# Mutating an antibody Fv against the lectin domain of beta-galactosidase 13

The starting design is an antibody Fv modelled against a helical, lysine-rich face of the SUEL-type lectin domain of Arabidopsis thaliana beta-galactosidase 13.

Target: DDVHLTANLKCSGTKKISAVEFASFGNPNGTCGNFTLGSCNAPVSKKVVEKYCLGKAECVIPVNKSTFEQDKKDSCPKVEKKLAVQVKCG

Starting design: VH: QVQLVQSGAEVKKPGSSVKVSCKASGGSLKFISFNWVRQAPGQGLEWMGGIAPFFEQTNYAQKFQGRVTITADKSTSTAYMELSSLRSEDTAVYYCARFNLFLIYPDDEPEVWGQGTTVTVSS VL: QSVLTQPPSASGTPGQRVTISCSGSSSIMGSYEINWYQQLPGTAPKLLIYDNNKRPSGVPDRFSGSKSGTSASLAISGLQSEDEADYYCAASNSIIIVWVFGGGIKLTVL

Structure prediction before any mutation:
């Protein structure tokens, strides 16, 4: 039984994602416009989101450990992981 | 230490195809790309295309669009480059190079090169 | 025609400082990072500089890189006879898969 969580981002009109303003896979806090890092953050979070989204009108990001973790480097194995992303359209 | 080992030299006739492999040892296919560069005798370096297997992204230099196919097998950490409709001008050494896309950790190597594969196209 | 332009040759004498140039359009130089490669005859290229000005482990600090405007430079101080080689600039970034080489420059040490 596979659960395939994704984050879907889309810019309005003809705009494209011009910057990733916040990205954290781990236990980030807050809501859109007010995100902050928690105690757990995959170090590649922003770069992974940029790879999927930067320069595109829309992107789909898989929200799972295999997308955001490298070589068994999970420093917070007991933390339920989630992804917070905020982008700028331009 | 990541090492790249390429398949052996090939002699091909015009009009045929060649498929060169590039196996990475000691690393994963996750946050990396494989790129193919060729160098004809006495000439400069020429990028052909590349693949980022985990991200399912592939791109080709315009000159080779339609003749080159680049693929990867994640389970064996191997990239492949196939060039079709070979001509004598395709005689060259073909290199693969593996890029670390993100360079997060101090010991991350930016790139690693294979030893090269000589392809000779002659009648 | 190459997207990145290098002069075809340069020369210097041992102990001197030599600067090798590489130029491109504002879109290339504004969007991509510049790497530099040394290639000795019969060998694969060797990375000297990545991300405009960073040296990989094992490359002496007498090699340095910079990028300004539409131009990038590789400087070699304390020139040695072993530095006689072909040198390539290349442009790339991690977001899209693209790698563009300059035409190369033959450096002669007299």
């Amino acid at each position: 039984d596979d659960v395939h969580l994704t984050a879907n981002l889309k810019c309005s009109g003809t705009k494209k994602i011009s910057a990733v303003e916040f990205a954290s896979f781990g236990n980030p806090n807050g809501t859109c416009g007010n995100f902050t890092l928690g105690s757990c953050n995959a170090p590649v979070s922003k770069k992974v989101v940029e790879k999927y989204c930067l320069g595109k009108a829309e992107c789909v990001i898989p929200v799972n450990k295999s997308t955001f973790e490298q070589d068994k480097k999970d420093s917070c194995p007991k933390v339920e992981k989630k992804l917070a992303v905020q982008v700028k359209c331009g | 230490q990541v090492q790249l080992v390429q398949s052996g030299a090939e002699v091909k006739k015009p009009g045929s195809s060649v498929k060169v492999s590039c196996k990475a040892s000691g690393g994963s296919l996750k946050f990396i790309s494989f790129n193919w560069v060729r160098q004809a005798p006495g000439q400069g370096l020429e990028w052909m295309g590349g693949i980022a297997p985990f991200f399912e992204q592939t791109n080709y230099a315009q000159k080779f669009q339609g003749r080159v196919t680049i693929t990867a097998d994640k389970s064996t950490s191997t990239a492949y480059m196939e060039l079709s409709s070979l001509r004598s001008e395709d005689t060259a050494v073909y290199y693969c190079a593996r890029f670390n896309l993100f360079l997060i950790y101090p010991d991350d190597e930016p790139e690693v090169w294979g030893q090269g594969t000589t392809v000779t196209v002659s009648s | 025609q190459s997207v990145l332009t290098q002069p075809p040759s340069a020369s210097g004498t041992p102990g001197q400082r030599v600067t090798i140039s590489c130029s491109g359009s504002s879109s290339i130089m504004g969007s991509y990072e510049i790497n530099w490669y040394q290639q000795l005859p019969g060998t694969a290229p060797k990375l000297l500089i990545y991300d405009n000005n960073k040296r990989p482990s094992g490359v002496p600090d007498r090699f340095s890189g910079s990028k300004s405007g539409t131009s990038a430079s590789l400087a070699i101080s304390g020139l040695q006879s072993e530095d006689e080689a072909d040198y390539y600039c290349a442009a790339s970034n991690s977001i899209i898969i693209v790698w563009v080489f300059g035409g190369g420059i033959k450096l002669t040490v007299l």

Numbering is sequential along each chain. Binder residues are marked VH or VL, and unmarked residues are the target's.

In CDR-H1, VH K30 hydrogen-bonds to the backbone of S66 and E69, while VH F31 lies against V44, V48, E69 and Q70. CDR-H2 sets VH F54 on T67 and VH F55 on K51 and Y52. In CDR-H3, VH F102 covers V44, K47 and V48, VH I104 meets P43, V44 and K47, and VH Y105 reaches K73. VH Q57 and the backbones of VL S94 and VL I95 hydrogen-bond to K51.

All structures and binding effects here are computed, and none has been checked by experiment. Each mutant is built on and compared with the incumbent, the best design so far.

## 1. VH F54L + VH Q57E + VH F102Y + VL I97E

This combination is predicted to impair binding severely, so the starting design stays. It alters the rings on T67 and V44/V48 and puts acids near K51. No reliable pose emerges, and no single mutation can be blamed.

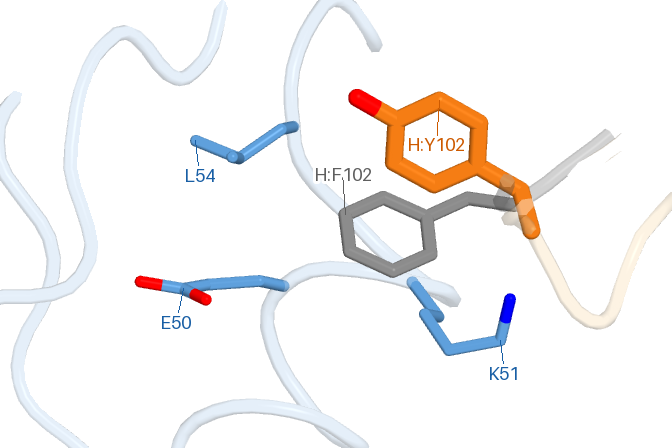
VH F102Y near E50, K51 and L54, with the old binder overlaid on the new pose (old side chain gray, new orange, target blue). Dashes in these pictures mark polar contacts in a single prediction; the discussion ignores those that don't recur across predictions.

## 2. VH F31W + VH I104E

The pair is expected to help slightly and becomes the incumbent. The larger ring of VH W31 keeps V44, E69 and Q70 and trades V48 for F68. VH E104 gives up P43 and V44 but stays against K47, whose charge may suit it. VH F102 loses its backbone hydrogen bond to K47.

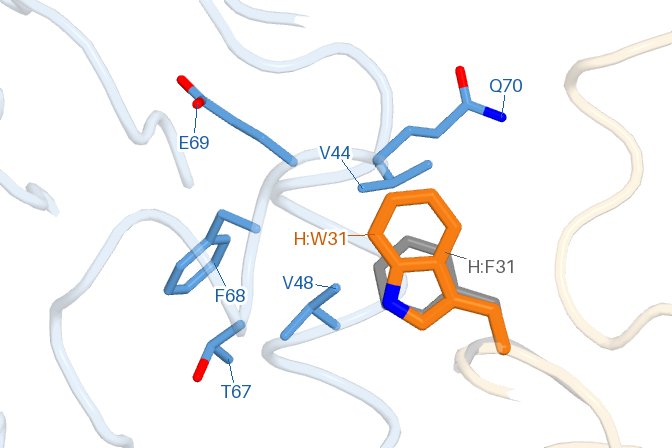
VH F31W among V44, V48, F68, E69 and Q70.

## 3. VH F55M

Methionine here is predicted to be very damaging. It replaces the ring lying on K51 and Y52, and the mutant cannot be placed with confidence. A flexible chain is probably a poor substitute for a flat aromatic face.

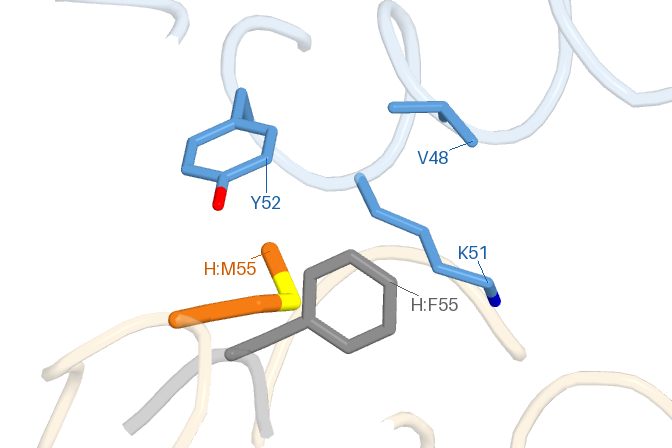
VH F55M beside V48, K51 and Y52.

## 4. VH K30N

This mutation is expected to hurt. In the incumbent, the lysine bonds to the backbone of S66 and E69 and forms a salt bridge with D71. Asparagine, shorter and neutral, contacts only Q70. New contacts elsewhere, such as VH L29 on D71, apparently do not compensate.

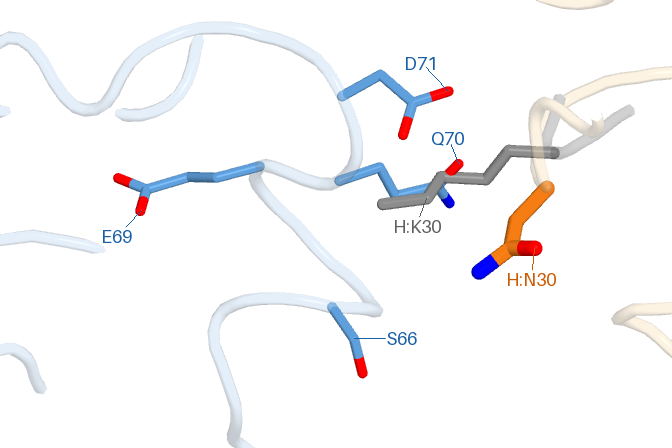
VH K30N with S66, E69, Q70 and D71.

## 5. VH K30R + VH F55W + VH Y105S + VL I95Q

Together these are predicted to impair binding greatly. The old side chains engage D71, K51/Y52, V44/Q70 and E50/L54 respectively, so much of the interface changes at once. The new pose is too uncertain to interpret.

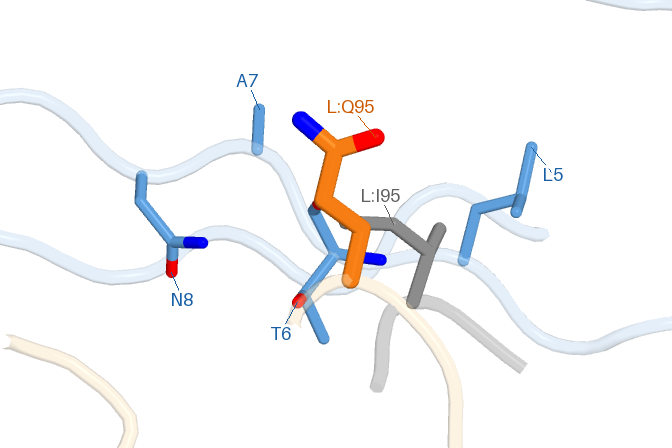
VL I95Q near L5, T6, A7 and N8, with the old binder overlaid on the new pose.

## 6. VH W31H

Histidine is predicted to be damaging. It keeps F68, E69 and Q70 and adds a hydrogen bond to the T67 backbone, but no longer reaches V44. Neighbouring VH K30 loses its bonds to S66 and E69, suggesting that the smaller ring seats CDR-H1 less well.

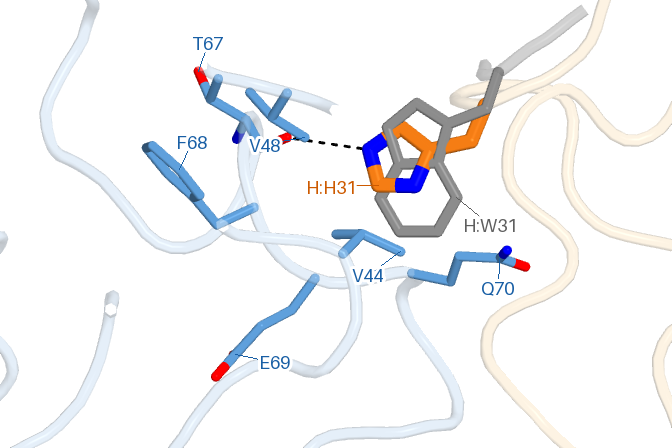
VH W31H among V44, T67, F68, E69 and Q70.

## 7. VH F55E + VH F102D + VH E104D + VH Y105N

This set is expected to hurt badly. Polar side chains replace the rings covering V44, V48 and Y52, and the acid beside K47 shortens. Lost nonpolar packing is a plausible cause, though there is no dependable pose to confirm it.

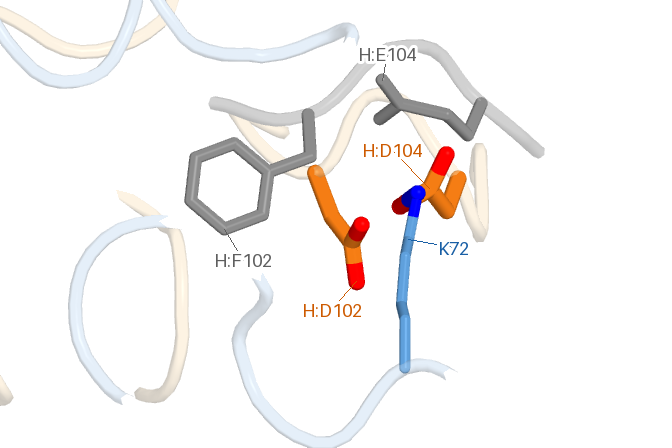
VH E104D + VH F102D near K72, with the old binder overlaid on the new pose.

## 8. VH W31Y

Tyrosine is predicted to be tolerated, with no clear change, and the incumbent keeps tryptophan. The new ring touches V48 instead of F68 and hydrogen-bonds to the backbone of T67 and E69. Those bonds may offset its smaller surface and the loss of VL I95's contact with L54.

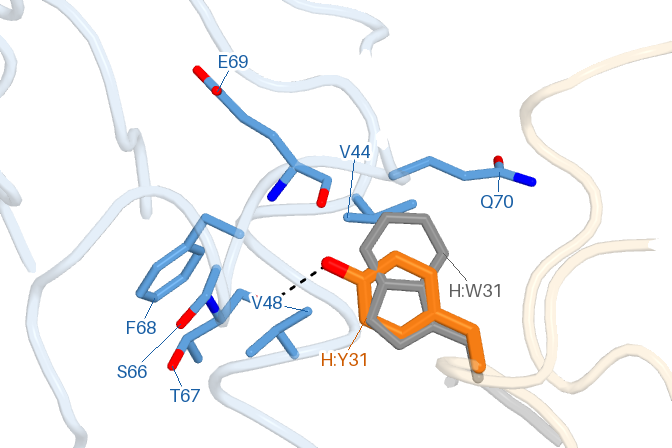
VH W31Y among V44, V48, T67, F68 and E69.

## 9. VH F55N + VH Q57D + VH F102L + VL I95W

These mutations are predicted to be highly damaging. They remove the rings on Y52 and V44/V48 and change hydrogen-bonding partners of K51. The model settles on no convincing pose; losing VH F55 may be enough, as in mutant 3.

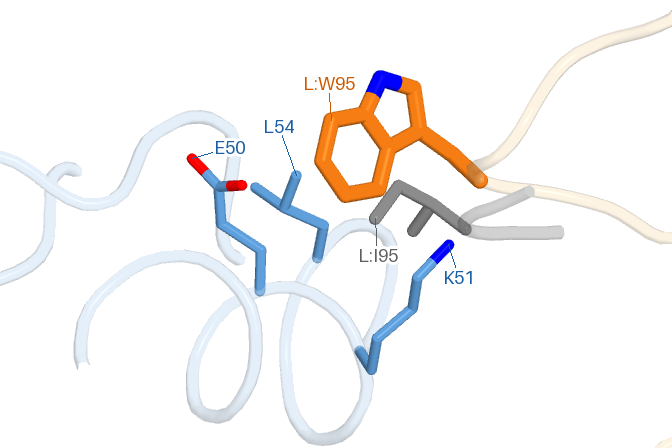
VL I95W beside E50, K51 and L54.

## 10. VL I95S

Serine in this CDR-L3 position is predicted to impair binding. Isoleucine rests on E50 and L54 and bonds through its backbone to K51, whereas serine only grazes them. VH Q57 also loses its hold on the K51 side chain, so the isoleucine's bulk may help organize this corner.

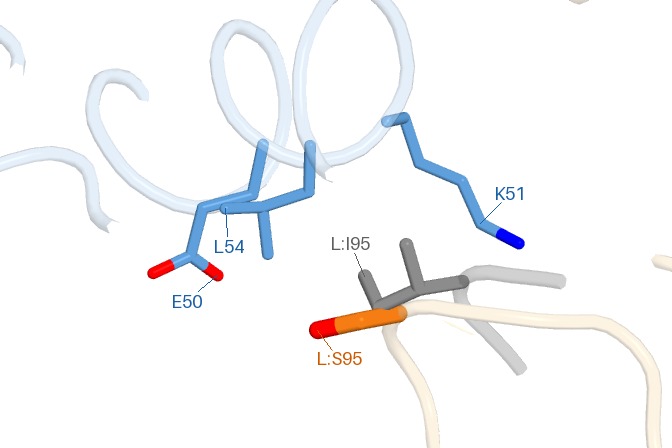
VL I95S beside E50, K51 and L54.

## 11. VH F55I + VH Y105H

The double mutation is expected to hurt severely. It replaces the ring on K51 and Y52 and shrinks the one on V44 and Q70, leaving no trustworthy pose. This fits a need for VH F55, although VH Y105H may contribute.

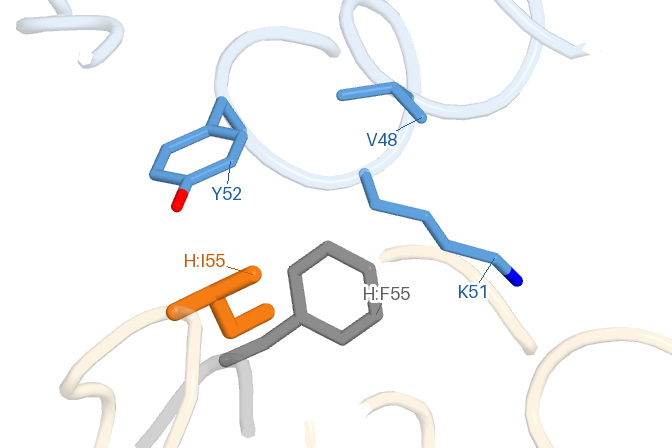
VH F55I beside V48, K51 and Y52.

## 12. VH W31F

Returning to phenylalanine is predicted to impair binding. It touches the same residues as tryptophan, so its own contacts do not explain the drop. The effect may be indirect: VH F102 loses V48, VL I95 loses L54, and VH Q57 loses its bond to the K51 backbone.

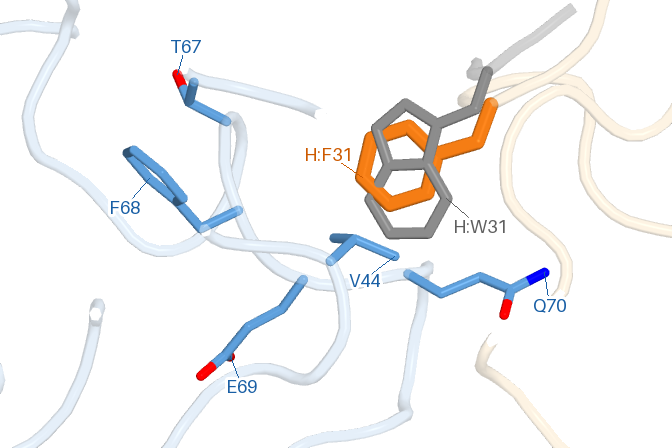
VH W31F among V44, F68, E69 and Q70.

## 13. VH Q57E

Glutamate is predicted to improve binding, and this mutant becomes the incumbent. A salt bridge to K51 replaces glutamine's hydrogen bonds and packing, and VH F102 regains its backbone bond to K47. Pairing the charge of K51 is the likely benefit. The same mutation appears in mutant 1, showing how a group can hide a useful change.

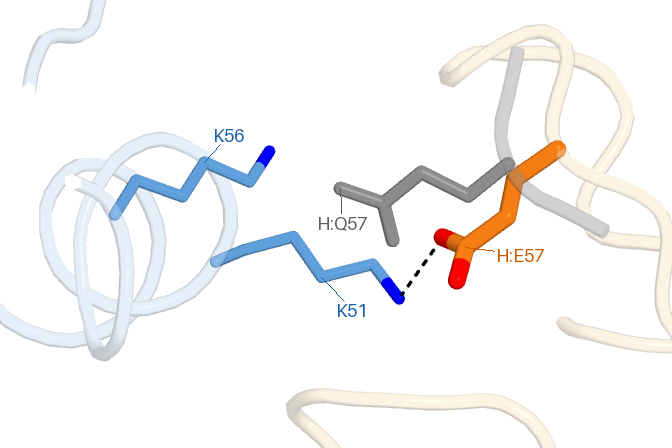
VH Q57E with K51 and K56.

## 14. VH E57Q + VL M29I + VL I96L + VL I97D

This combination is predicted to be advantageous and is carried forward whole. VL D97 forms a salt bridge with K51, which the isoleucine only brushed, while VH Q57 exchanges its bridge for the earlier hydrogen bonds and packing. K51 thus has both kinds of partner, which may explain the gain, though no mutation is isolated.

VL L96 also picks up L54, and VL I95 loses its backbone bond to K51. VL position 29, in CDR-L1, has no stable target contact before or after.

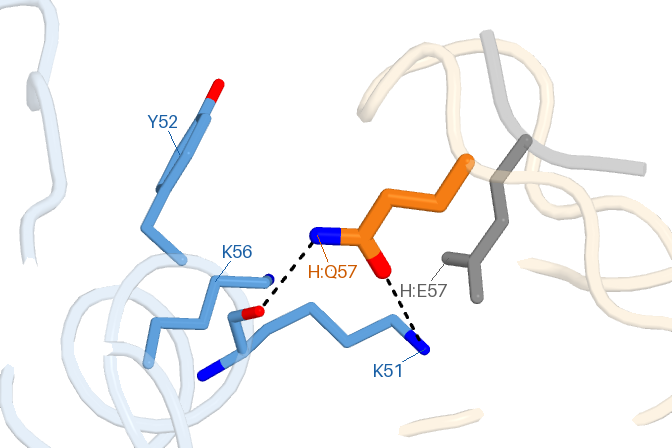
VH E57Q with K51, Y52 and K56.

## 15. VH W31F + VH F102Y

The pair is predicted to be severely damaging. Both original rings lie on V44, and their replacements have no reliable placement. VH W31F alone costs less in an earlier background, which casts suspicion on the hydroxyl added near nonpolar V44 and V48.

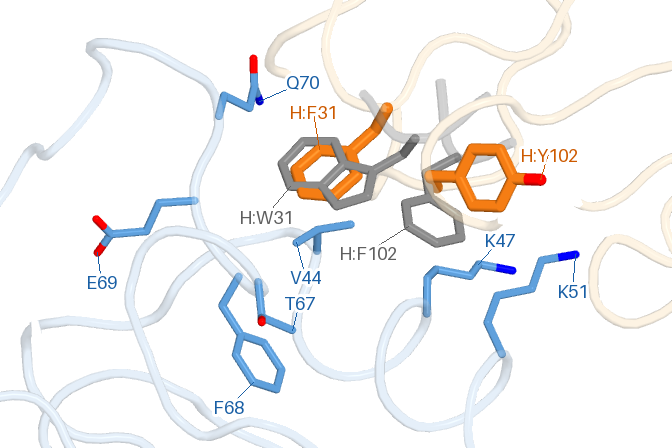
VH W31F + VH F102Y with V44, K47, K51, F68 and Q70.

## 16. VH K30H + VH W31H + VH F102Y + VL L96W

These changes are expected to hurt greatly. They remove the lysine that pairs with D71, alter the rings on V44 and enlarge the side chain on L54. The resulting pose is uncertain, and the effects cannot be separated.

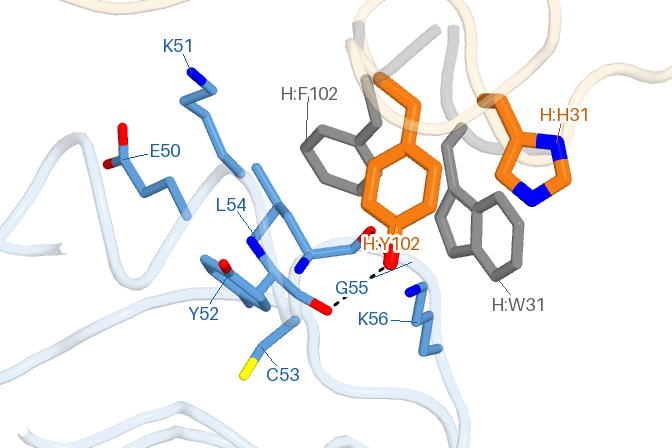
VH F102Y + VH W31H near E50, K51, Y52 and L54, with the old binder overlaid on the new pose.

## 17. VH W31L

Leucine is predicted to impair binding sharply. The incumbent's tryptophan spans V44, F68, E69 and Q70 and bonds to the T67 backbone, while the mutant yields no credible pose. Every aromatic tried alone here fares better, so the site seems to need a ring.

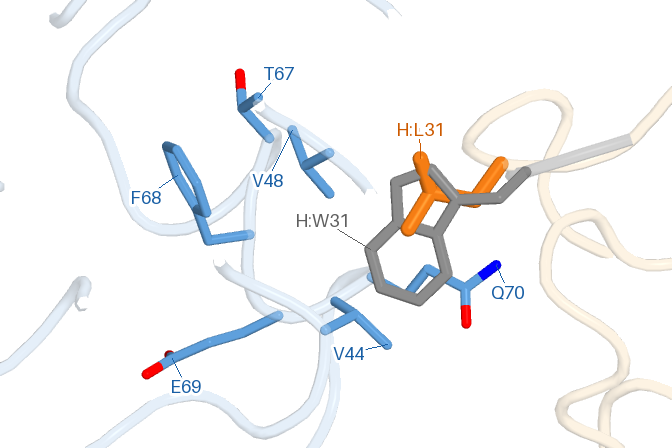
VH W31L among V44, T67, F68, E69 and Q70.

## 18. VH W31Y

On this incumbent, tyrosine is expected to hurt, and tryptophan stays. Tyrosine again reaches V48 and bonds to the backbone of T67 and E69, but lacks the packing against F68 and E69. VH K30 loses its salt bridge to D71, and VH F102 its bond to K47. These knock-on losses may explain the difference from mutant 8.

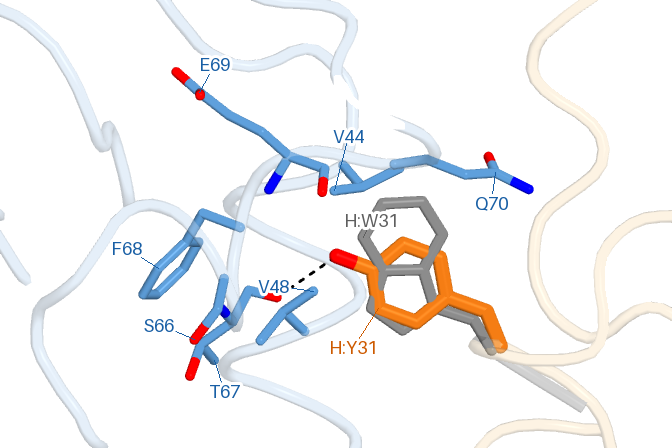
VH W31Y among V44, V48, T67, F68 and E69.

## Final design

Mutant 14 is the best overall: VH: QVQLVQSGAEVKKPGSSVKVSCKASGGSLKWISFNWVRQAPGQGLEWMGGIAPFFEQTNYAQKFQGRVTITADKSTSTAYMELSSLRSEDTAVYYCARFNLFLEYPDDEPEVWGQGTTVTVSS VL: QSVLTQPPSASGTPGQRVTISCSGSSSIIGSYEINWYQQLPGTAPKLLIYDNNKRPSGVPDRFSGSKSGTSASLAISGLQSEDEADYYCAASNSILDVWVFGGGIKLTVL

Relative to the start it carries VH F31W + VH I104E + VL M29I + VL I96L + VL I97D. Together these are predicted to improve binding greatly, and the interface is modelled with confidence.

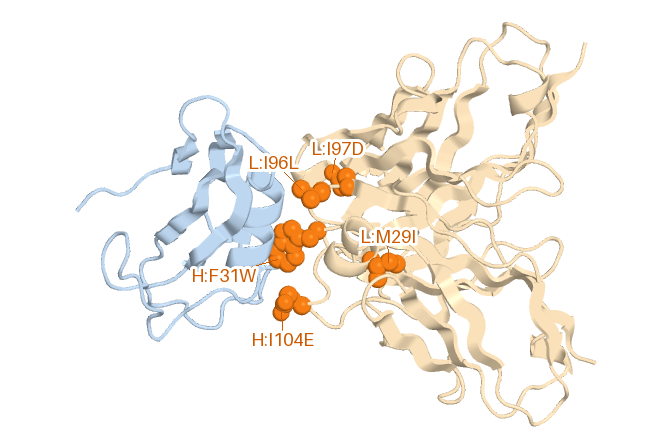
The final complex, with the target pale blue, the binder pale orange and side chains that differ from the start as orange spheres.

## What this target wants

The predictions favor an aromatic core: tryptophan at VH 31 between V44 and the stretch from T67 to Q70, phenylalanine at VH 55 on K51 and Y52, and phenylalanine at VH 102 over V44, K47 and V48. The case for VH F102 is less direct, since it changes only alongside other residues.

Around that core they favor complementary charges: VH K30 for D71, VH E104 for a salt bridge with K47, and an acid for K51. The best arrangement seen puts that acid at VL 97 and keeps VH Q57 for hydrogen bonds. Aliphatic side chains at VL 95 and VL 96 cover L54.

The models argue against replacing VH F55 or VH F102, or putting short polar residues at VH 30 or VL 95. Smaller side chains at VH 31 are also best avoided, leucine above all; even tyrosine is predicted to be tolerated in only one of the two backgrounds tried.